The target is thioredoxin domain-containing protein 12 from Mollusca, or possibly one domain of it.

Target sequence: MASTVNVLLLASVFFFAEAANELAKGWGDNIDWMTLEKAWQRSKSENLPVFLLIHKSWCGACKAFKPKFAESTEIQKMSEQFVMVNVEDHEEPDGDQYKPDGGYIPRILFFDSEGKLLDDVYNKNGNPKYKYFYHAPEGVIDSMRTVLKRQESNSKVKKEL

Starting binder: DEETEREFFEALADFLDMVQEFMELYEETKRKNGKSGVSENEIESFLFMARMYLEKLKEILEQ

All structures and binding changes described here are computational predictions, not laboratory measurements.

## Step 1: T29H+E42N

Binder T29 in helix 1 has no steady contact. E42 in helix 2 forms a salt bridge with target K56 but lies near the like charges of target D89 and E92. The predicted result is parity with the starting binder, which remains the working design. H29 reaches target H90, and N42 hydrogen-bonds to K56 and H90. Relief of repulsion may offset the lost salt bridge.

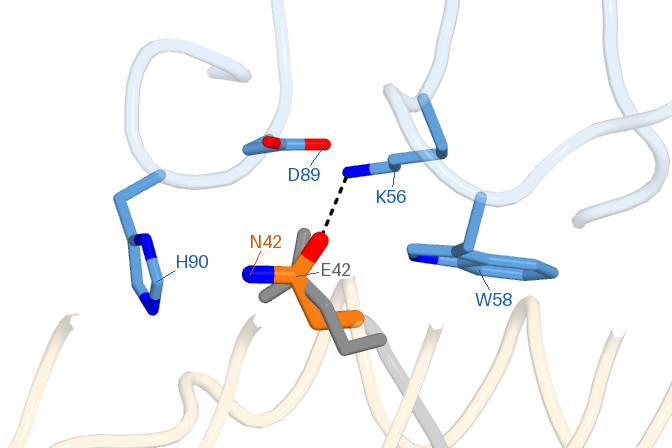
E42N, with the old side chain gray, the new one orange, and target K56, W58, D89 and H90 blue. In every panel, a dashed line is a polar contact in that particular model; the discussion ignores those that don't recur across predictions.

## Step 2: F48M+E55R

In binder helix 2, F48 lies against target G102, G103 and Y104, while E55 pairs with target K129 and hydrogen-bonds to Y130. The variant is predicted to bind far worse and is dropped. No reliable pose emerges. Arginine could repel K129, but neither edit is isolated.

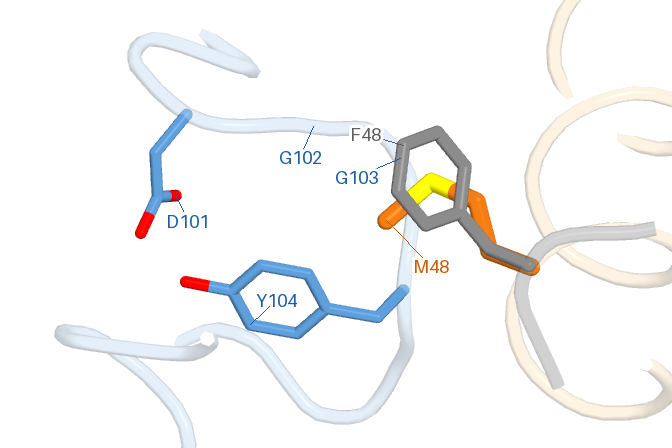
F48M overlaid on the earlier pose, with target G102, G103 and Y104.

## Step 3: M18F+E21G+F22Y+E55D

Binder M18, E21 and F22 in helix 1 all touch target W58. E21 also pairs with target K63, and E55 with target K129. Modelled binding is far weaker, and the edits are discarded. The binder cannot be placed with confidence. Glycine removes a salt bridge and may loosen the helix, one possible cause among several.

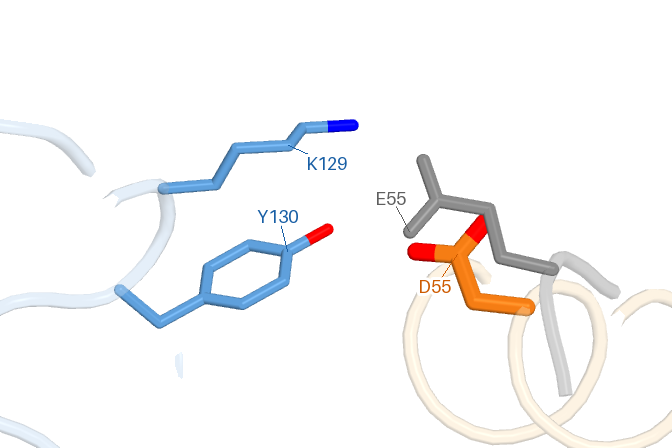
E55D overlaid on the earlier pose, with target K129 and Y130.

## Step 4: F22Y+L25F+E42N+M52F

Binder F22 rests on target W58, and L25 in helix 1 only grazes W58 and D89. E42 sits between target K56 and D89, and M52 in helix 2 contacts target Y130 and F133. The prediction is a gain, and this becomes the working design.

Y22 keeps the W58 contact, F25 spans target W58, D89 and H90, N42 hydrogen-bonds to W58, and F52 touches only Y130. Fuller aromatic packing and less acidic crowding may both help, though no edit can be credited alone.

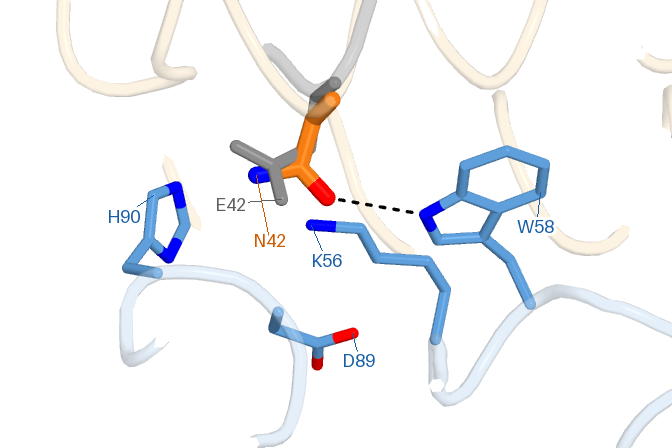
E42N with target K56, W58, D89 and H90.

## Step 5: N41Q

Binder N41 in helix 2 lies against target E92 and hydrogen-bonds to D94 and K99. The variant is expected to bind far worse and is dropped. It yields no dependable pose. Glutamine offers the same amide one carbon farther out, suggesting that this site needs a precise reach.

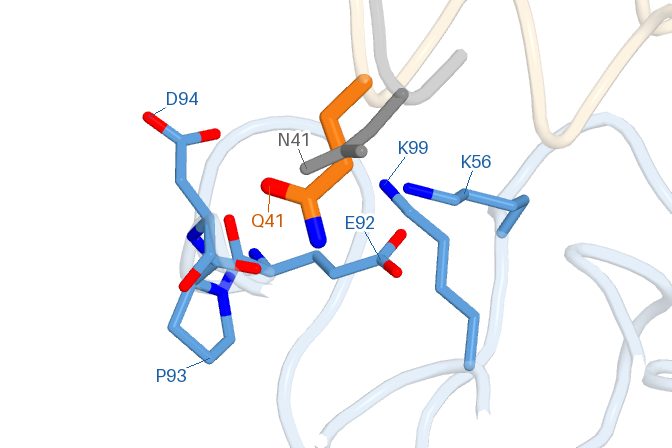
N41Q overlaid on the earlier pose, with target E92, P93, D94 and K99.

## Step 6: M18V

Binder M18 contacts target W58. Predicted binding is far weaker with valine, so methionine stays. V18 still touches W58, but binder N42 switches its hydrogen bond from W58 to target K56, M49 leaves target Y104, and E55 loses target K129. The short, branched side chain may seat the binder differently.

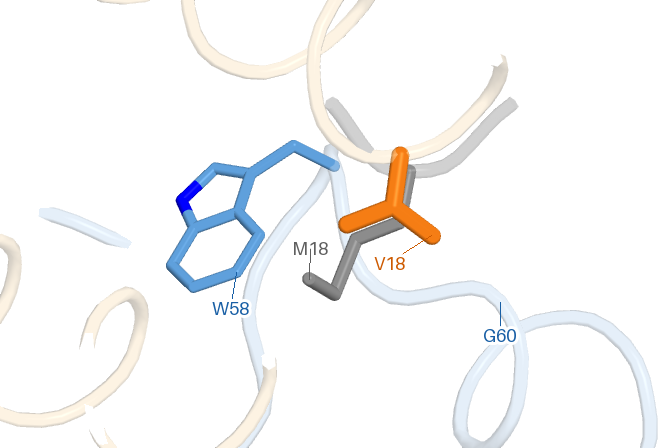
M18V with target W58 and G60.

## Step 7: E21D+S39T+N41Y+F46R

Binder E21 pairs with target K63, loop residue S39 skims target H90, N41 bonds to target D94 and K99, and F46 in helix 2 rests on target W58. The computed result is a large loss, and nothing is kept. The pose is unresolved. Replacing the compact amide at 41 or putting a charge in place of the ring at 46 could each be responsible.

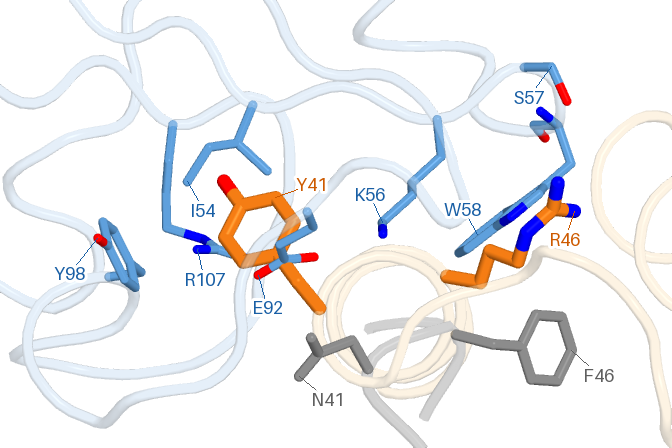
N41Y and F46R overlaid on the earlier pose, with target residues including K56, W58 and E92.

## Step 8: E55D

Binder E55 forms a salt bridge with target K129 and a hydrogen bond with Y130. The variant is predicted to bind better and becomes the working design. D55 keeps only the Y130 bond, while binder F52 gains contact with target F133. The shorter acid may let this end of the helix settle closer. The loss in step 3 therefore probably involves the helix 1 edits.

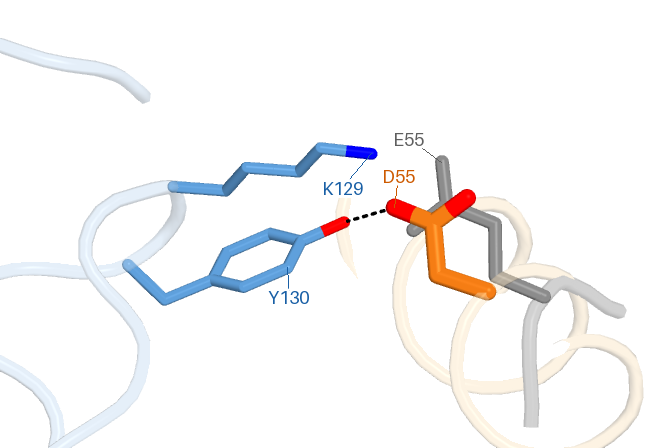
E55D with target K129 and Y130.

## Step 9: K35G+F48D

Binder K35, in the loop, has no steady contact, and F48 covers target G102 to Y104. Modelled binding is tighter, and both edits are carried forward. D48 hydrogen-bonds to the backbone of G103 and still touches Y104, while the backbone of binder F52 bonds to target Y130. Glycine-rich loops expose backbone that can suit a small polar partner, although G35 may also help by easing the binder's turn.

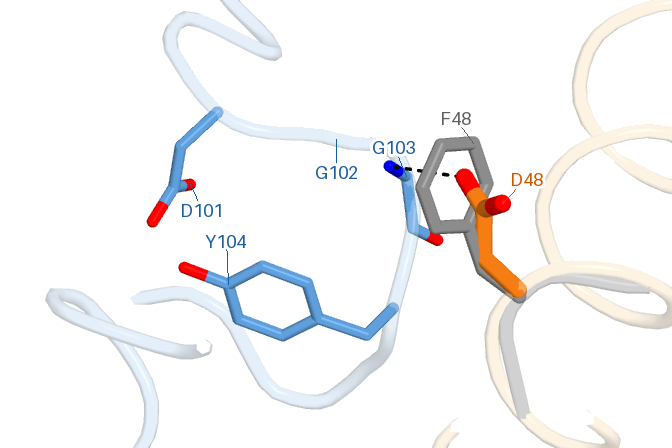
F48D with target D101, G102, G103 and Y104.

## Step 10: K30V

Binder K30 in helix 1 makes no lasting target contact. The prediction is a large loss, so lysine stays. V30 also stays clear of the target, and binder F25 loses target D89. The contacts hardly explain so large an effect; valine's poor helix propensity may contribute.

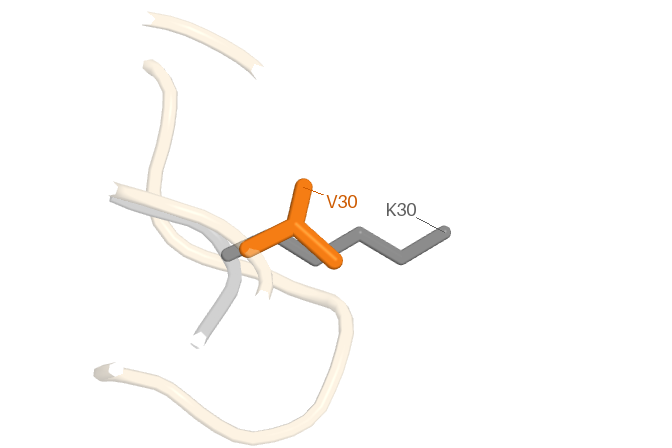
K30V, with no target residue close enough to draw.

## Step 11: F8Y

Binder F8 in helix 1 has no steady contact. The variant is expected to bind about as well, and the working design is unchanged. Y8 makes no contact either, so its hydroxyl probably has little to add.

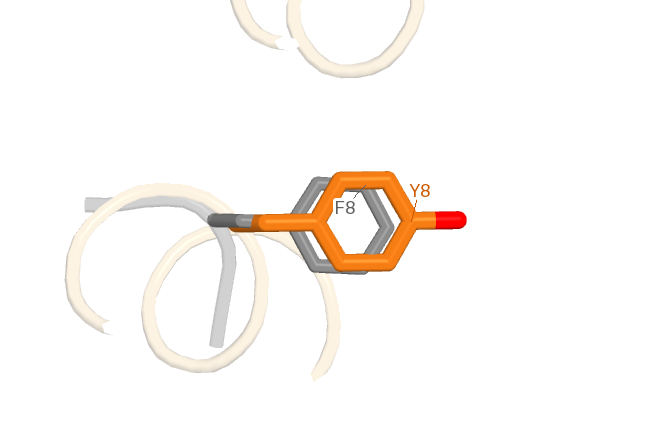
F8Y, with no target residue close enough to draw.

## Step 12: D48M+M49D

Binder D48 bonds to the backbone of target G103, and its neighbor M49 lies on target Y104 and I105. Predicted binding is far weaker, and the swap is discarded. No trustworthy pose results. The swap removes a hydrogen-bonding group and likely puts a charge against a hydrophobic patch.

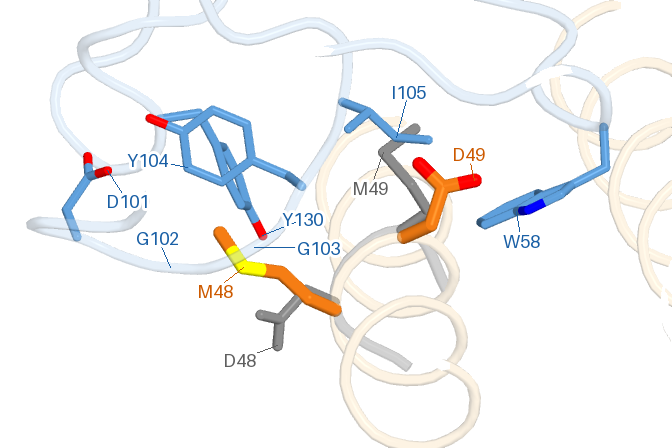
D48M and M49D overlaid on the earlier pose, with target residues including G103, Y104 and I105.

## Step 13: E44Q+E62A

In binder helix 2, E44 forms a salt bridge with target K99, while E62 has no steady contact. The computed result is parity, and neither edit is adopted. Q44 still lies against K99, A62 remains out of contact, and binder F52 loses its backbone bond to target Y130. The salt bridge appears dispensable.

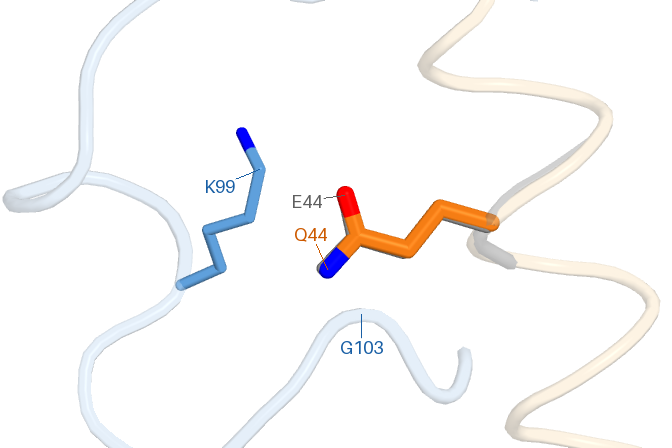
E44Q with target K99 and G103.

## Step 14: N41M+N42Q+E44D+D48R

Binder N41 hydrogen-bonds to target E92, D94 and K99, N42 to W58, and D48 to G103, while E44 pairs with K99. The variant is predicted to bind far worse and is dropped. Its placement is uncertain. Several short polar side chains grow longer together, though step 5 suggests that losing N41 could suffice.

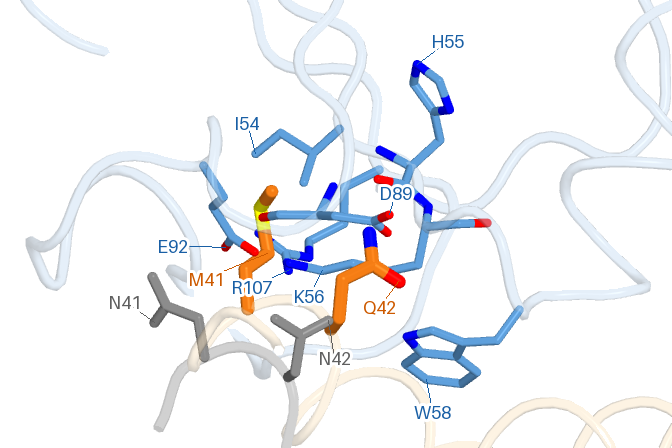
N41M and N42Q overlaid on the earlier pose, with target residues including K56, W58, D89 and E92.

## Step 15: F46M

Binder F46 rests on target W58. Modelled binding is far weaker, so phenylalanine stays. M46 still touches W58 and binder F15 joins it, but binder E21 and Y22 lose W58, and the E21 salt bridge to target K63 breaks. The rigid ring probably helps organize the cluster around this tryptophan.

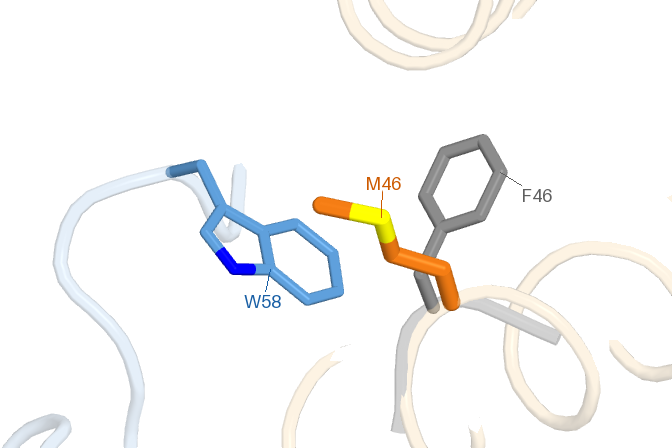
F46M with target W58.

## Step 16: M23R+V38P+R51K

Binder M23 in helix 1 and V38 in the loop lack steady contacts, and R51 in helix 2 brushes target Y130. The prediction is a gain, giving a new working design. R23 stays out of contact, P38 grazes target H90, and K51 remains marginal. Binder N42 regains target D89, while the E44 salt bridge and F52 backbone bond disappear. These contacts do not clearly explain the gain, though proline may stiffen the loop.

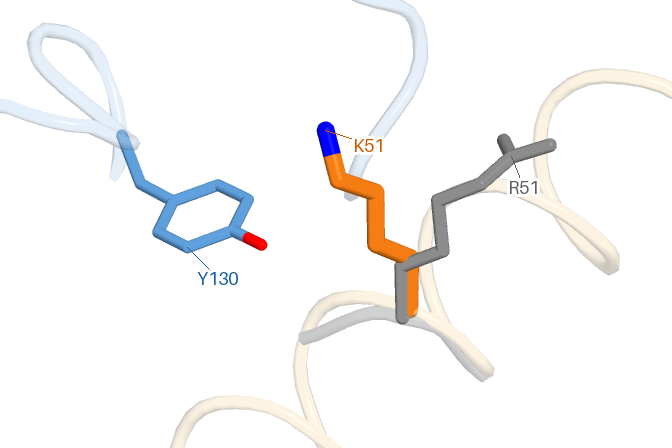
R51K with target Y130.

## Step 17: F46V+D55F

Binder F46 contacts target W58, and D55 hydrogen-bonds to target Y130. The variant is expected to bind worse and is not kept. V46 still touches W58, and F55 lies against target K129 and Y130 without the hydrogen bond. Binder N42 loses target D89, and E59 loses its bond to target N127. Removing the ring at 46 may hurt, as in step 15, but the edits are not separated.

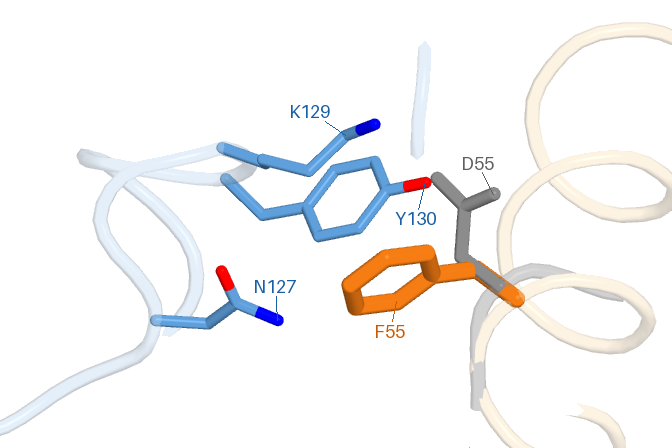
D55F with target N127, K129 and Y130.

## Final design and target preferences

The best design is that of step 16, carrying F22Y+M23R+L25F+K35G+V38P+E42N+F48D+R51K+M52F+E55D. It is predicted to bind far better than the starting binder, with a confidently modelled interface.

Final binder: DEETEREFFEALADFLDMVQEYREFYEETKRKNGGSGPSENNIESFLDMAKFYLDKLKEILEQ

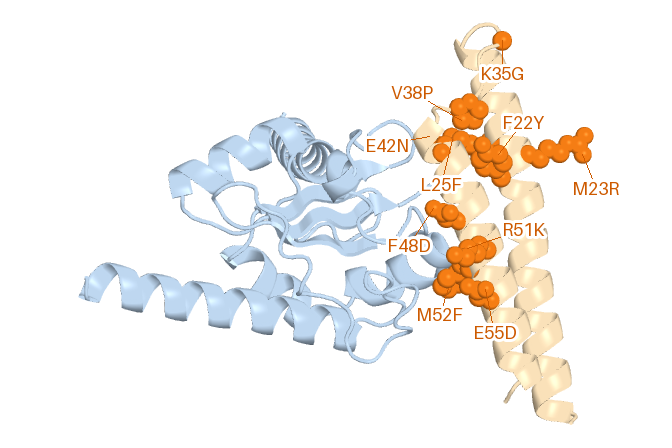
The final complex, with the target pale blue, the binder pale orange, and side chains that differ from the start as orange spheres.

The predictions favor enclosing target W58 with methionine at binder position 18 and aromatic rings at 22, 25 and 46, supported by binder E21, which also reaches target K63. Hydrophobic binder M49 covers target Y104 and I105, and F52 meets target Y130 and F133.

Short polar side chains are favored around this core: asparagine at binder 41 for target E92 to D94, asparagine at 42 near target K56 and D89, serine at 45 and aspartate at 48 for the target G103 backbone, and aspartate at 55 for target Y130. Only the preferences at 18, 41, 46 and 55 rest on single edits. Salt bridges to target K99 and K129 appear optional.

The predictions argue against lengthening binder N41, removing the ring at 46, placing valine at 18 or 30, and, less certainly, putting a charge at 49.